# A nanobody against D,D-heptose 1,7-bisphosphate phosphatase

## The starting design and how it sat

The starting design was a nanobody (VHH) modelled against the C-terminal region of a D,D-heptose 1,7-bisphosphate phosphatase sequence from Myxococcota. All structures and effects described here came from computational prediction, and none was measured.

Target sequence: MIVHVPDRSRLRAGDHPRAALFLDRDGVLMEDVHFARSADDVRVLPRTREALDAVRADFALVVVTNQSGLARGFFDEEALAAMHAKLDEACALDAFYACPHHPEGAVARWASTCACRKPEPGLLLAAAEAHDLALDRSVMIGDAPRDVEAGRRAGVRSLLLENGHSLFEALEWIR

Starting nanobody: QVQLQESGGGLVQAGGSLRLSCAASGNTFSTSNQGWYRQAPGKEREFVAAITVVDFPFYADSVKGRFTISRDNAKNTVYLQMNSLKPEDTAVYYCASSLRTYWGQGTQVTVSS

Structure prediction before any mutation:
């Protein structure tokens, strides 16, 4: 997995173990453009920062994302870091956990099965271990069944962001 | 596309209990999030409780420990068990499906002191 913790991260703020809000990237924080390849493809969804600001006092904000575009050779780790830096500038997130793998990938170092590609829980479990996060007080939000299943397998309450709804609407339930 | 019908409201004394039901018809019930909201006169509609597609419940702080949400996929019905009712719980209670997409017409709950 590929991990990015922004310099301004608040992962150590508050009492520990700390609750986390685990967030899918594409279709939750930004437009899903089906393999975003560069920072120019990062388009933050409306009211995303407002929604995150309403809950950041209560939750560590951790992105958990499948990025098989790395295994497919569509972009490299430098491009991924640039995309996450742009998303962090807009959203003020605490950590990014990305799975680069796909068993049928063209890039040999990433062309494998793994424990981190959702619906496997490895991204959530790794973040919780690294940052002392309370999985039993955490929530996973994603827009696909694999996100909800990854959360369930990690023992994290999971919420499907249904089509046409914003993150702001979904966060109403977790306050 | 989805029709929701609440039932089980009424008048109850403080400390009492009620069980609300919301029968759903139309689209797939078991693949949607289900929720309860309420609206007191002159106030905004507020979240009460929800149950996700994987049966995780969420509750507003004002009702936590007193209310229990559940569902029966075989009957396409979501329930709200309301215990230890307070006058502040007096409102029209609405069920909703797919977050705030589909709504029932509401059922009145009145808690007398």
């Amino acid at each position: 997995m590929i991990v990015h913790v922004p310099d301004r991260s608040r992962l150590r703020a508050g009492d520990h173990p700390r609750a986390a809000l685990f967030l899918d990237r594409d279709g939750v924080l930004m437009e899903d453009v089906h393999f975003a390849r560069s920072a120019d493809d990062v388009r933050v969804l409306p009211r995303t920062r407002e929604a995150l600001d309403a809950v950041r006092a209560d939750f560590a904000l951790v992105v958990v994302t499948n990025q098989s575009g790395l295994a497919r050779g569509f972009f490299d780790e430098e491009a991924l870091a640039a995309m996450h830096a742009k998303l962090d500038e807009a959203c003020a997130l605490d950590a990014f956990y990305a799975c680069p793998h796909h068993p049928e990938g063209a890039v040999a170092r990433w062309a494998s099965t793994c424990a981190c590609r959702k619906p496997e829980p490895g991204l959530l479990l790794a973040a919780a271990e690294a940052h002392d996060l309370a999985l039993d007080r955490s929530v996973m939000i994603g827009d696909a069944p694999r996100d909800v299943e990854a959360g369930r397998r990690a023992g994290v309450r999971s919420l499907l962001l249904e089509n046409g709804h914003s993150l702001f609407e979904a966060l109403e339930w977790i306050r | 596309q989805v029709q929701l019908q609440e039932s089980g409201g009424g008048l109850v004394q403080a400390g009492g209990s009620l069980r609300l039901s919301c029968a759903a018809s139309g689209n797939t019930f078991s693949t949607s999030n289900q929720g309860w909201y309420r609206q007191a006169p002159g106030k905004e509609r507020e979240f009460v409780a929800a149950i996700t597609v994987v049966d995780f419940p969420f509750y507003a702080d004002s009702v936590k420990g007193r209310f229990t949400i559940s569902r029966d996929n075989a009957k396409n019905t979501v329930y709200l068990q309301m215990n230890s009712l307070k006058p502040e719980d007096t409102a029209v209670y609405y069920c909703a499906s797919s977050l705030r997409t589909y709504w029932g017409q509401g059922t009145q709950v009145t808690v007398s002191s």

Residues are numbered sequentially along each chain, without an antibody numbering scheme.

The binder gathered around the target's helical residue Trp173, which met framework residues Tyr37 and Phe47 along with residues from each CDR loop. CDR2 lay along the target strand running from Arg157 to Leu160. In CDR1, Asn33 hydrogen-bonded to the target's Glu162 and Leu160 backbone. CDR3 bonded to the target loop carrying Glu162 and His165, and the binder's Arg100 formed a salt bridge with target Glu172.

## CDR2 at the target's strand and helix

The first candidate carried Phe56Gly, and computed binding went down sharply. The binder's Phe56 had rested against target Val156 and Arg157, whereas the glycine variant could not be placed reliably. Glycine removes the ring and loosens the backbone, and either effect could have contributed. The starting design remained the current lead.

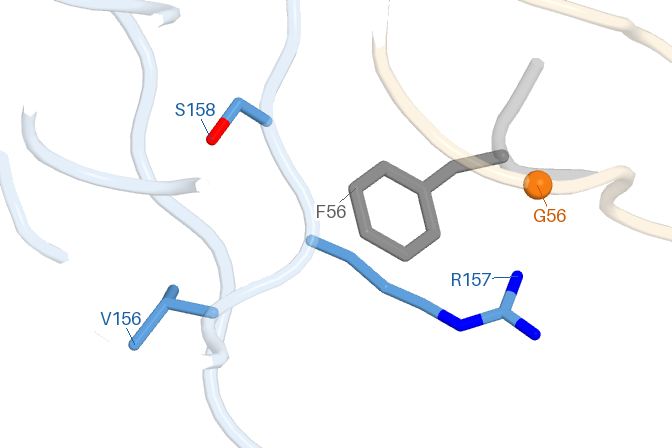
Phe56Gly near target Val156, Arg157 and Ser158, with the old side chain in gray, the new one in orange and the target's residues in blue. Here and below, any dashes link polar atoms that lie close in one sampled model; the discussion ignores those that don't recur across predictions.

Ala50Met came next and was expected to reduce affinity greatly. The binder's Ala50 had sat against target Trp173, and with methionine no dependable binding arrangement emerged. The longer side chain probably lacked room beside the indole ring.

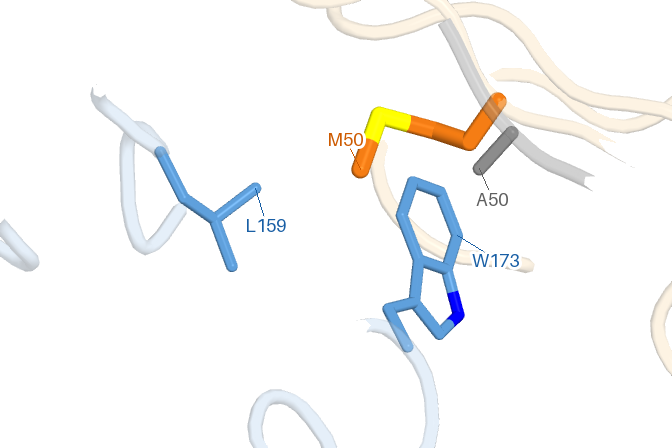
Ala50Met beside target Leu159 and Trp173.

## CDR3 and CDR1 at the target's loop

With Thr101Tyr in CDR3, predicted binding was reduced. The binder's Thr101 had hydrogen-bonded to target His165. The variant's placement was uncertain, but tyrosine holds its hydroxyl much farther from the backbone and may have been unable to make that bond.

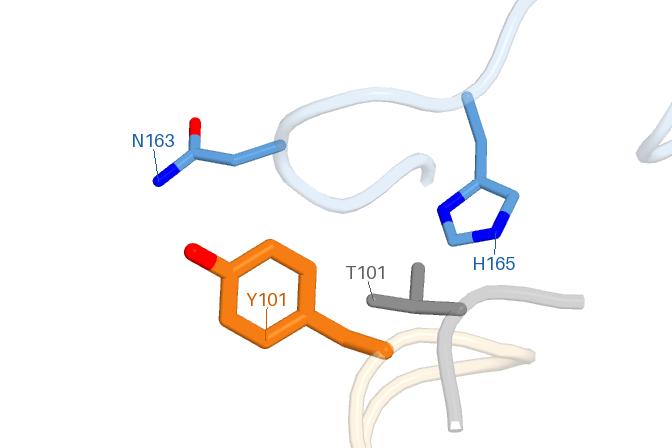
Thr101Tyr with target Asn163 and His165.

Ser32Gly in CDR1 sent computed binding down. The serine had only grazed target Glu162, and the variant gave no trustworthy complex, so the contacts explained little. Added flexibility next to the binder's Asn33 was one possible cause.

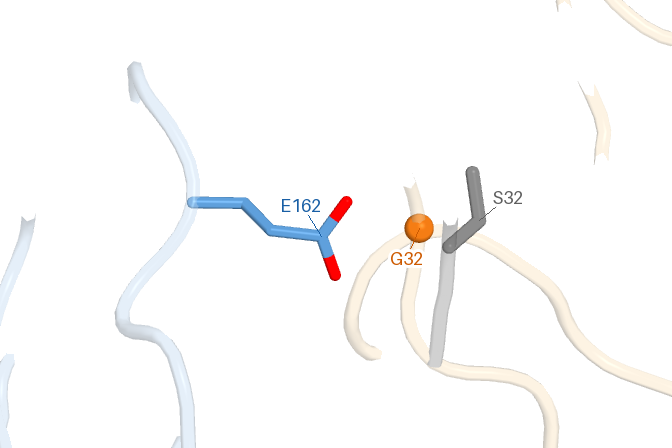
Ser32Gly next to target Glu162.

## CDR2 between the target's sheet and helix

The change Phe58Asp was expected to reduce affinity. The binder's Phe58 had nestled among target Val139, Arg157, Leu159, Trp173 and Ile174, while the aspartate variant found no well-defined position. Even with an arginine nearby, a short, charged side chain seemed a poor match for this mostly nonpolar pocket.

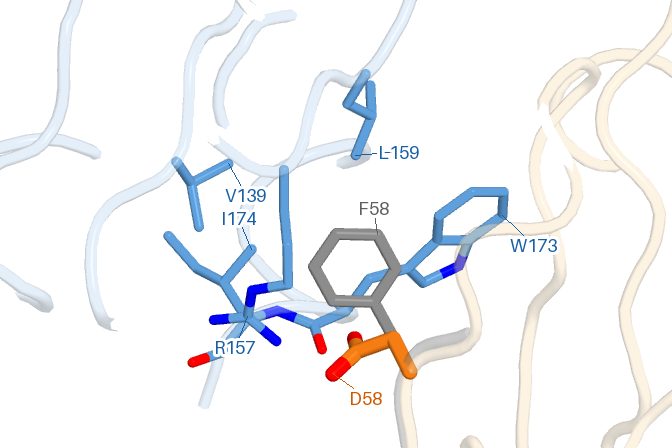
Phe58Asp, laid onto the earlier design's pose, among target Val139, Arg157, Leu159, Trp173 and Ile174.

Phe58Trp followed, and predicted binding was greatly reduced. Again the complex could not be modelled with confidence. Tryptophan kept the aromatic character of phenylalanine, so the loss suggested that the pocket also selected for size and shape. The starting design was still the current lead.

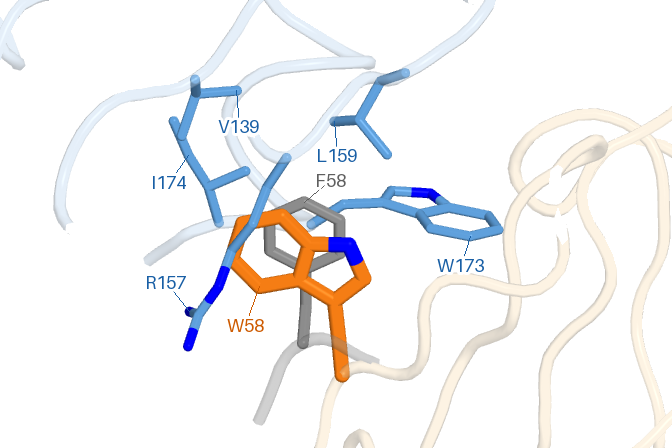
Phe58Trp among target Val139, Arg157, Leu159, Trp173 and Ile174.

## Around the target's Glu162

The next candidate carried Ser32Tyr, and predicted binding was improved. Where serine had only brushed target Glu162, tyrosine lay against it. In CDR2, the binder's Thr52 gained contact with target Leu159, and its Phe56 with target Ser158. The broad ring may have helped seat the nanobody along the strand. This candidate became the current lead.

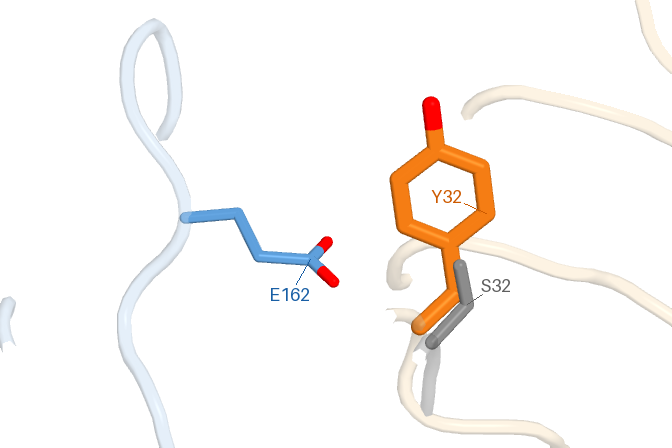
Ser32Tyr beside target Glu162.

Ser98Lys in CDR3 left predicted binding essentially unchanged. The serine had hydrogen-bonded to target His165. Lysine bonded to that residue through its backbone and also leaned on target Glu162, although the opposite charges formed no salt bridge. The current lead kept its serine.

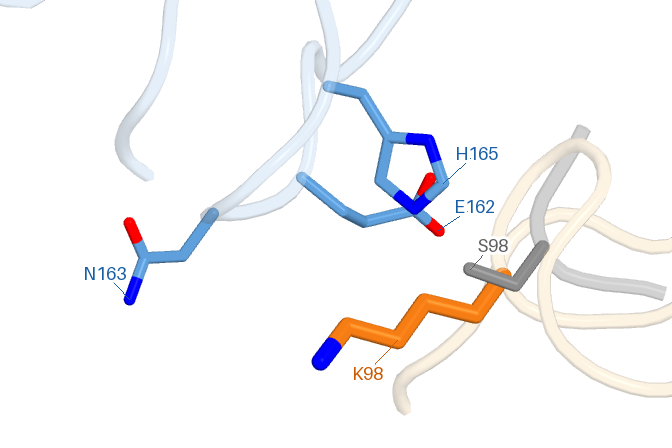
Ser98Lys with target Glu162, Asn163 and His165.

## CDR2 and CDR1 along the strand and loop

Val53Ser and Phe56Trp were made together, and computed binding went down. The binder's Val53 had rested on target Leu160, whereas serine merely skimmed target Val148. The binder's Phe56 had spanned target Arg152, Val156, Arg157 and Ser158. Tryptophan kept the Val156 and Arg157 contacts and added a hydrogen bond to the Val156 backbone, but lost the others. Lost packing may have outweighed the new bond, though neither change could be blamed alone.

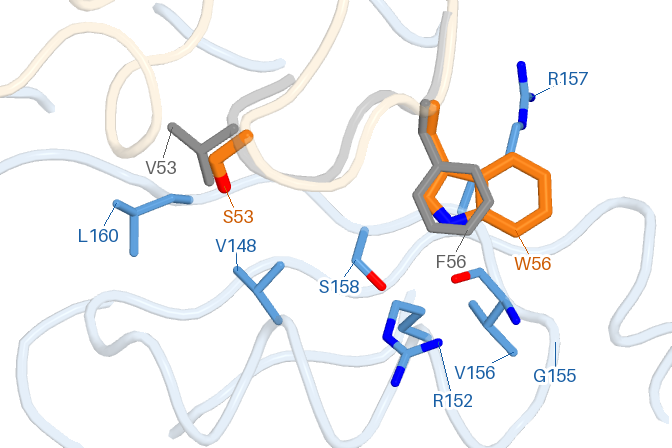
Val53Ser and Phe56Trp with target Val148, Arg152, Val156, Arg157, Ser158 and Leu160.

Tyr32Val was expected to reduce affinity relative to the current lead. Valine made only a glancing contact with target Glu162, as the original serine had. Its short, branched side chain apparently lacked the reach of tyrosine, which was retained.

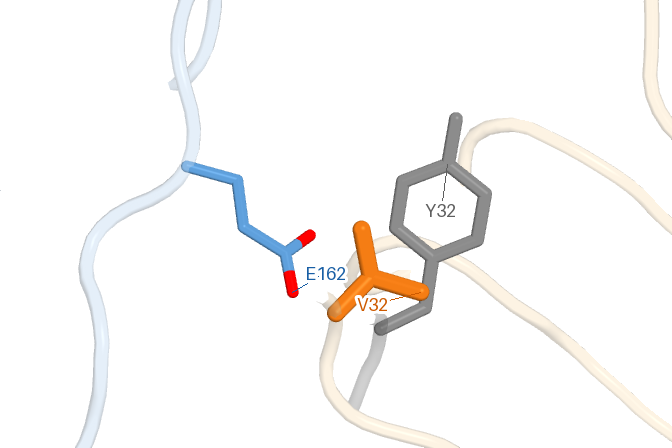
Tyr32Val next to target Glu162.

## Around the target's Trp173 and Leu159

Phe58Trp was tried again, now with Tyr32 in the binder, and computed binding went down steeply. Phenylalanine had contacted target Val139, Arg157, Trp173 and Ile174, while the tryptophan variant had no reliable placement. A large loss in both backgrounds strengthened the inference that the bigger ring did not fit.

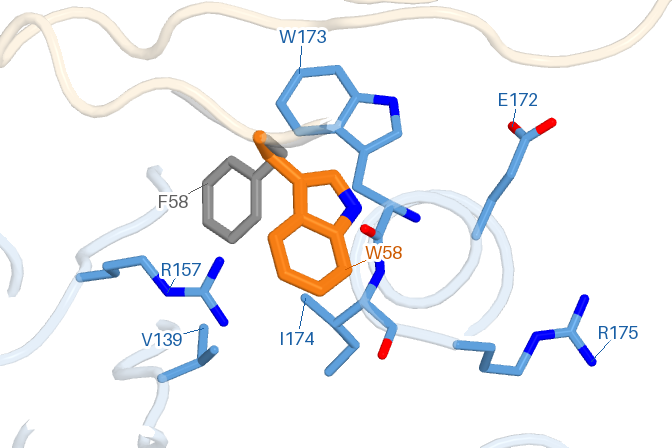
Phe58Trp, laid onto the earlier design's pose, with target Val139, Arg157, Glu172, Trp173, Ile174 and Arg175.

For the candidate combining Asn33Tyr and Ala50Phe, predicted binding was greatly reduced. The binder's Asn33 had made hydrogen bonds with target Leu160 and Glu162, and both replaced residues had touched target Trp173. No credible complex emerged for the variant. The added rings may have crowded that tryptophan and disrupted the bonds, but their separate effects were unknown.

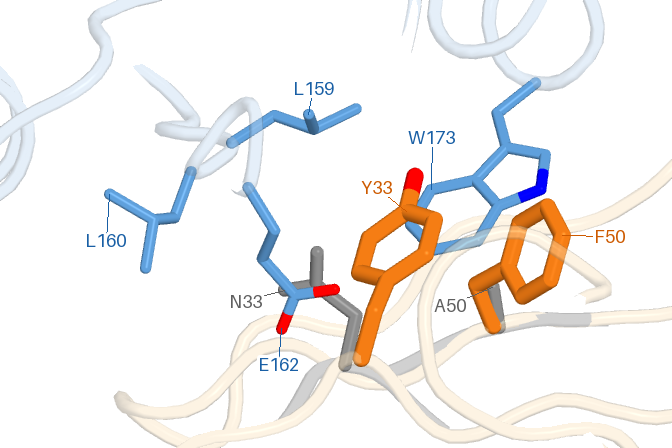
Asn33Tyr and Ala50Phe, laid onto the earlier design's pose, near target Leu159, Leu160, Glu162 and Trp173.

With Thr52Ser in CDR2, computed binding went up. Serine preserved the hydrogen bond to the backbone of target Ser158 and the contact with target Leu159, while giving up threonine's packing against Ser158. The binder's Phe58 also regained the contact with Leu159 that it had made at the start. Dropping a methyl group while keeping the hydroxyl may have let the loop settle more comfortably. This candidate, carrying Tyr32 and Ser52, became the current lead.

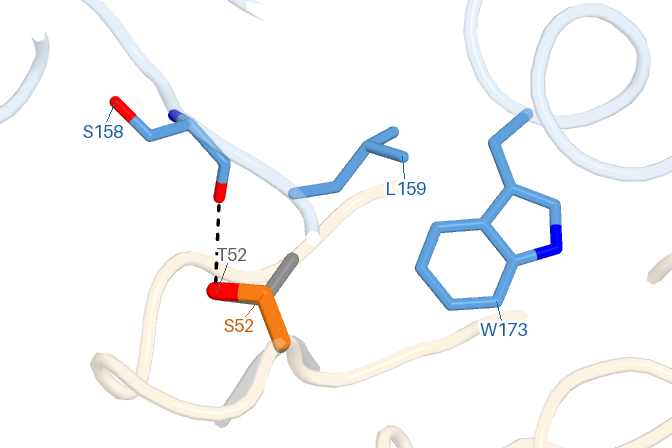
Thr52Ser with target Ser158, Leu159 and Trp173.

## CDR3 and the neighbouring binder loops

Tyr32Arg and Ser98Gly together left predicted binding about the same. The binder's Tyr32, by now only lightly touching target Glu162, gave way to an arginine that formed a salt bridge with it. Glycine lost the serine's backbone bond to target His165 and scarcely reached target Glu162 and Trp173. The binder's Leu99 gained backbone bonds to target Glu162 and His165 and a contact with target Leu161, but the binder's Asn33 lost its bonds and packing with Glu162. Gains and losses appeared to cancel, and neither change was kept.

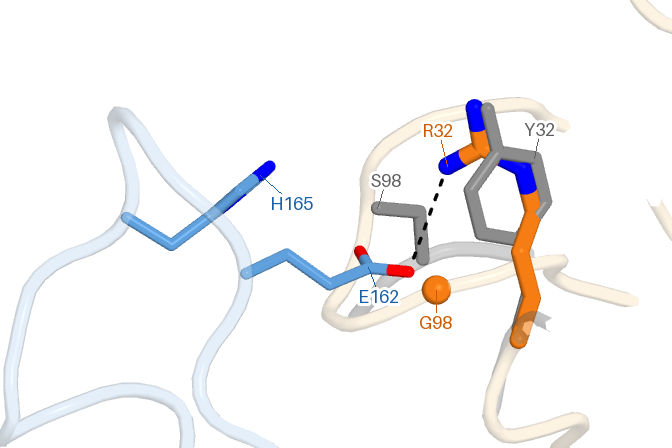
Tyr32Arg and Ser98Gly with target Glu162 and His165.

Ala50Gly paired with Ser98Lys was expected to enhance affinity greatly. Alanine had pressed against target Trp173, while glycine hardly met it. Lysine kept the backbone bond to target His165 and added contact with target Glu162. New backbone hydrogen bonds ran from the binder's Pro57 to target Arg157 and from the binder's Leu99 to target Glu162. Ser98Lys alone had been neutral in an earlier background, which pointed to the glycine or the combination, although Ala50Gly was never tried alone. Extra room beside Trp173 may have allowed a closer fit, consistent with the losses in candidates bearing methionine or phenylalanine at binder position 50. Both changes were kept.

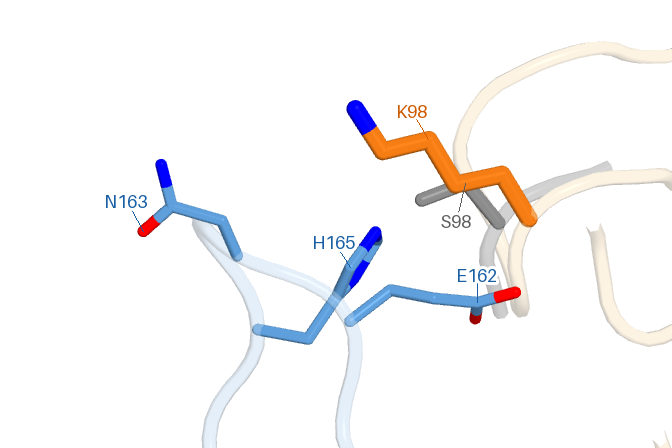
Ser98Lys with target Glu162, Asn163 and His165.

## The whole interface

That candidate was the best overall. It carried Ser32Tyr, Ala50Gly, Thr52Ser and Ser98Lys, its predicted binding was greatly improved over the start, and its interface was modelled with confidence.

Final nanobody: QVQLQESGGGLVQAGGSLRLSCAASGNTFSTYNQGWYRQAPGKEREFVAGISVVDFPFYADSVKGRFTISRDNAKNTVYLQMNSLKPEDTAVYYCASKLRTYWGQGTQVTVSS

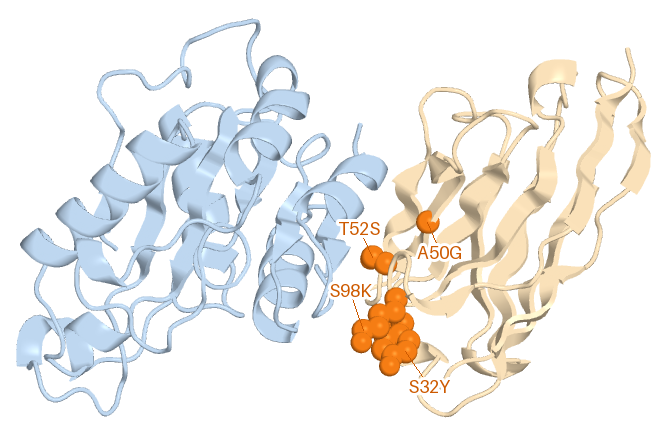
The final complex, with the target in pale blue, the binder in pale orange and the side chains that differ from the start as orange spheres.

The predictions favored a binder that enclosed target Trp173 without crowding it. On the binder, this meant phenylalanine at 58 for the nonpolar pocket and very little bulk at 50, with Tyr37, Phe47 and Leu99 completing the enclosure. Along the target's strand, they favored a small hydroxyl side chain at binder position 52 and retention of the nonpolar Val53 and Phe56.

At the target's Glu162 and His165, the favored binder offered hydrogen bonds from Asn33, Thr101 and the CDR3 backbone. Binder position 32 did better with tyrosine than with small residues, and position 98 accepted lysine. The binder's Arg100 supplied a salt bridge to target Glu172, though like binder positions 37, 47 and 99 it was never varied. The predictions disfavored aspartate or tryptophan at binder position 58, bulk at 50, glycine at 32 or 56, and tyrosine at 101.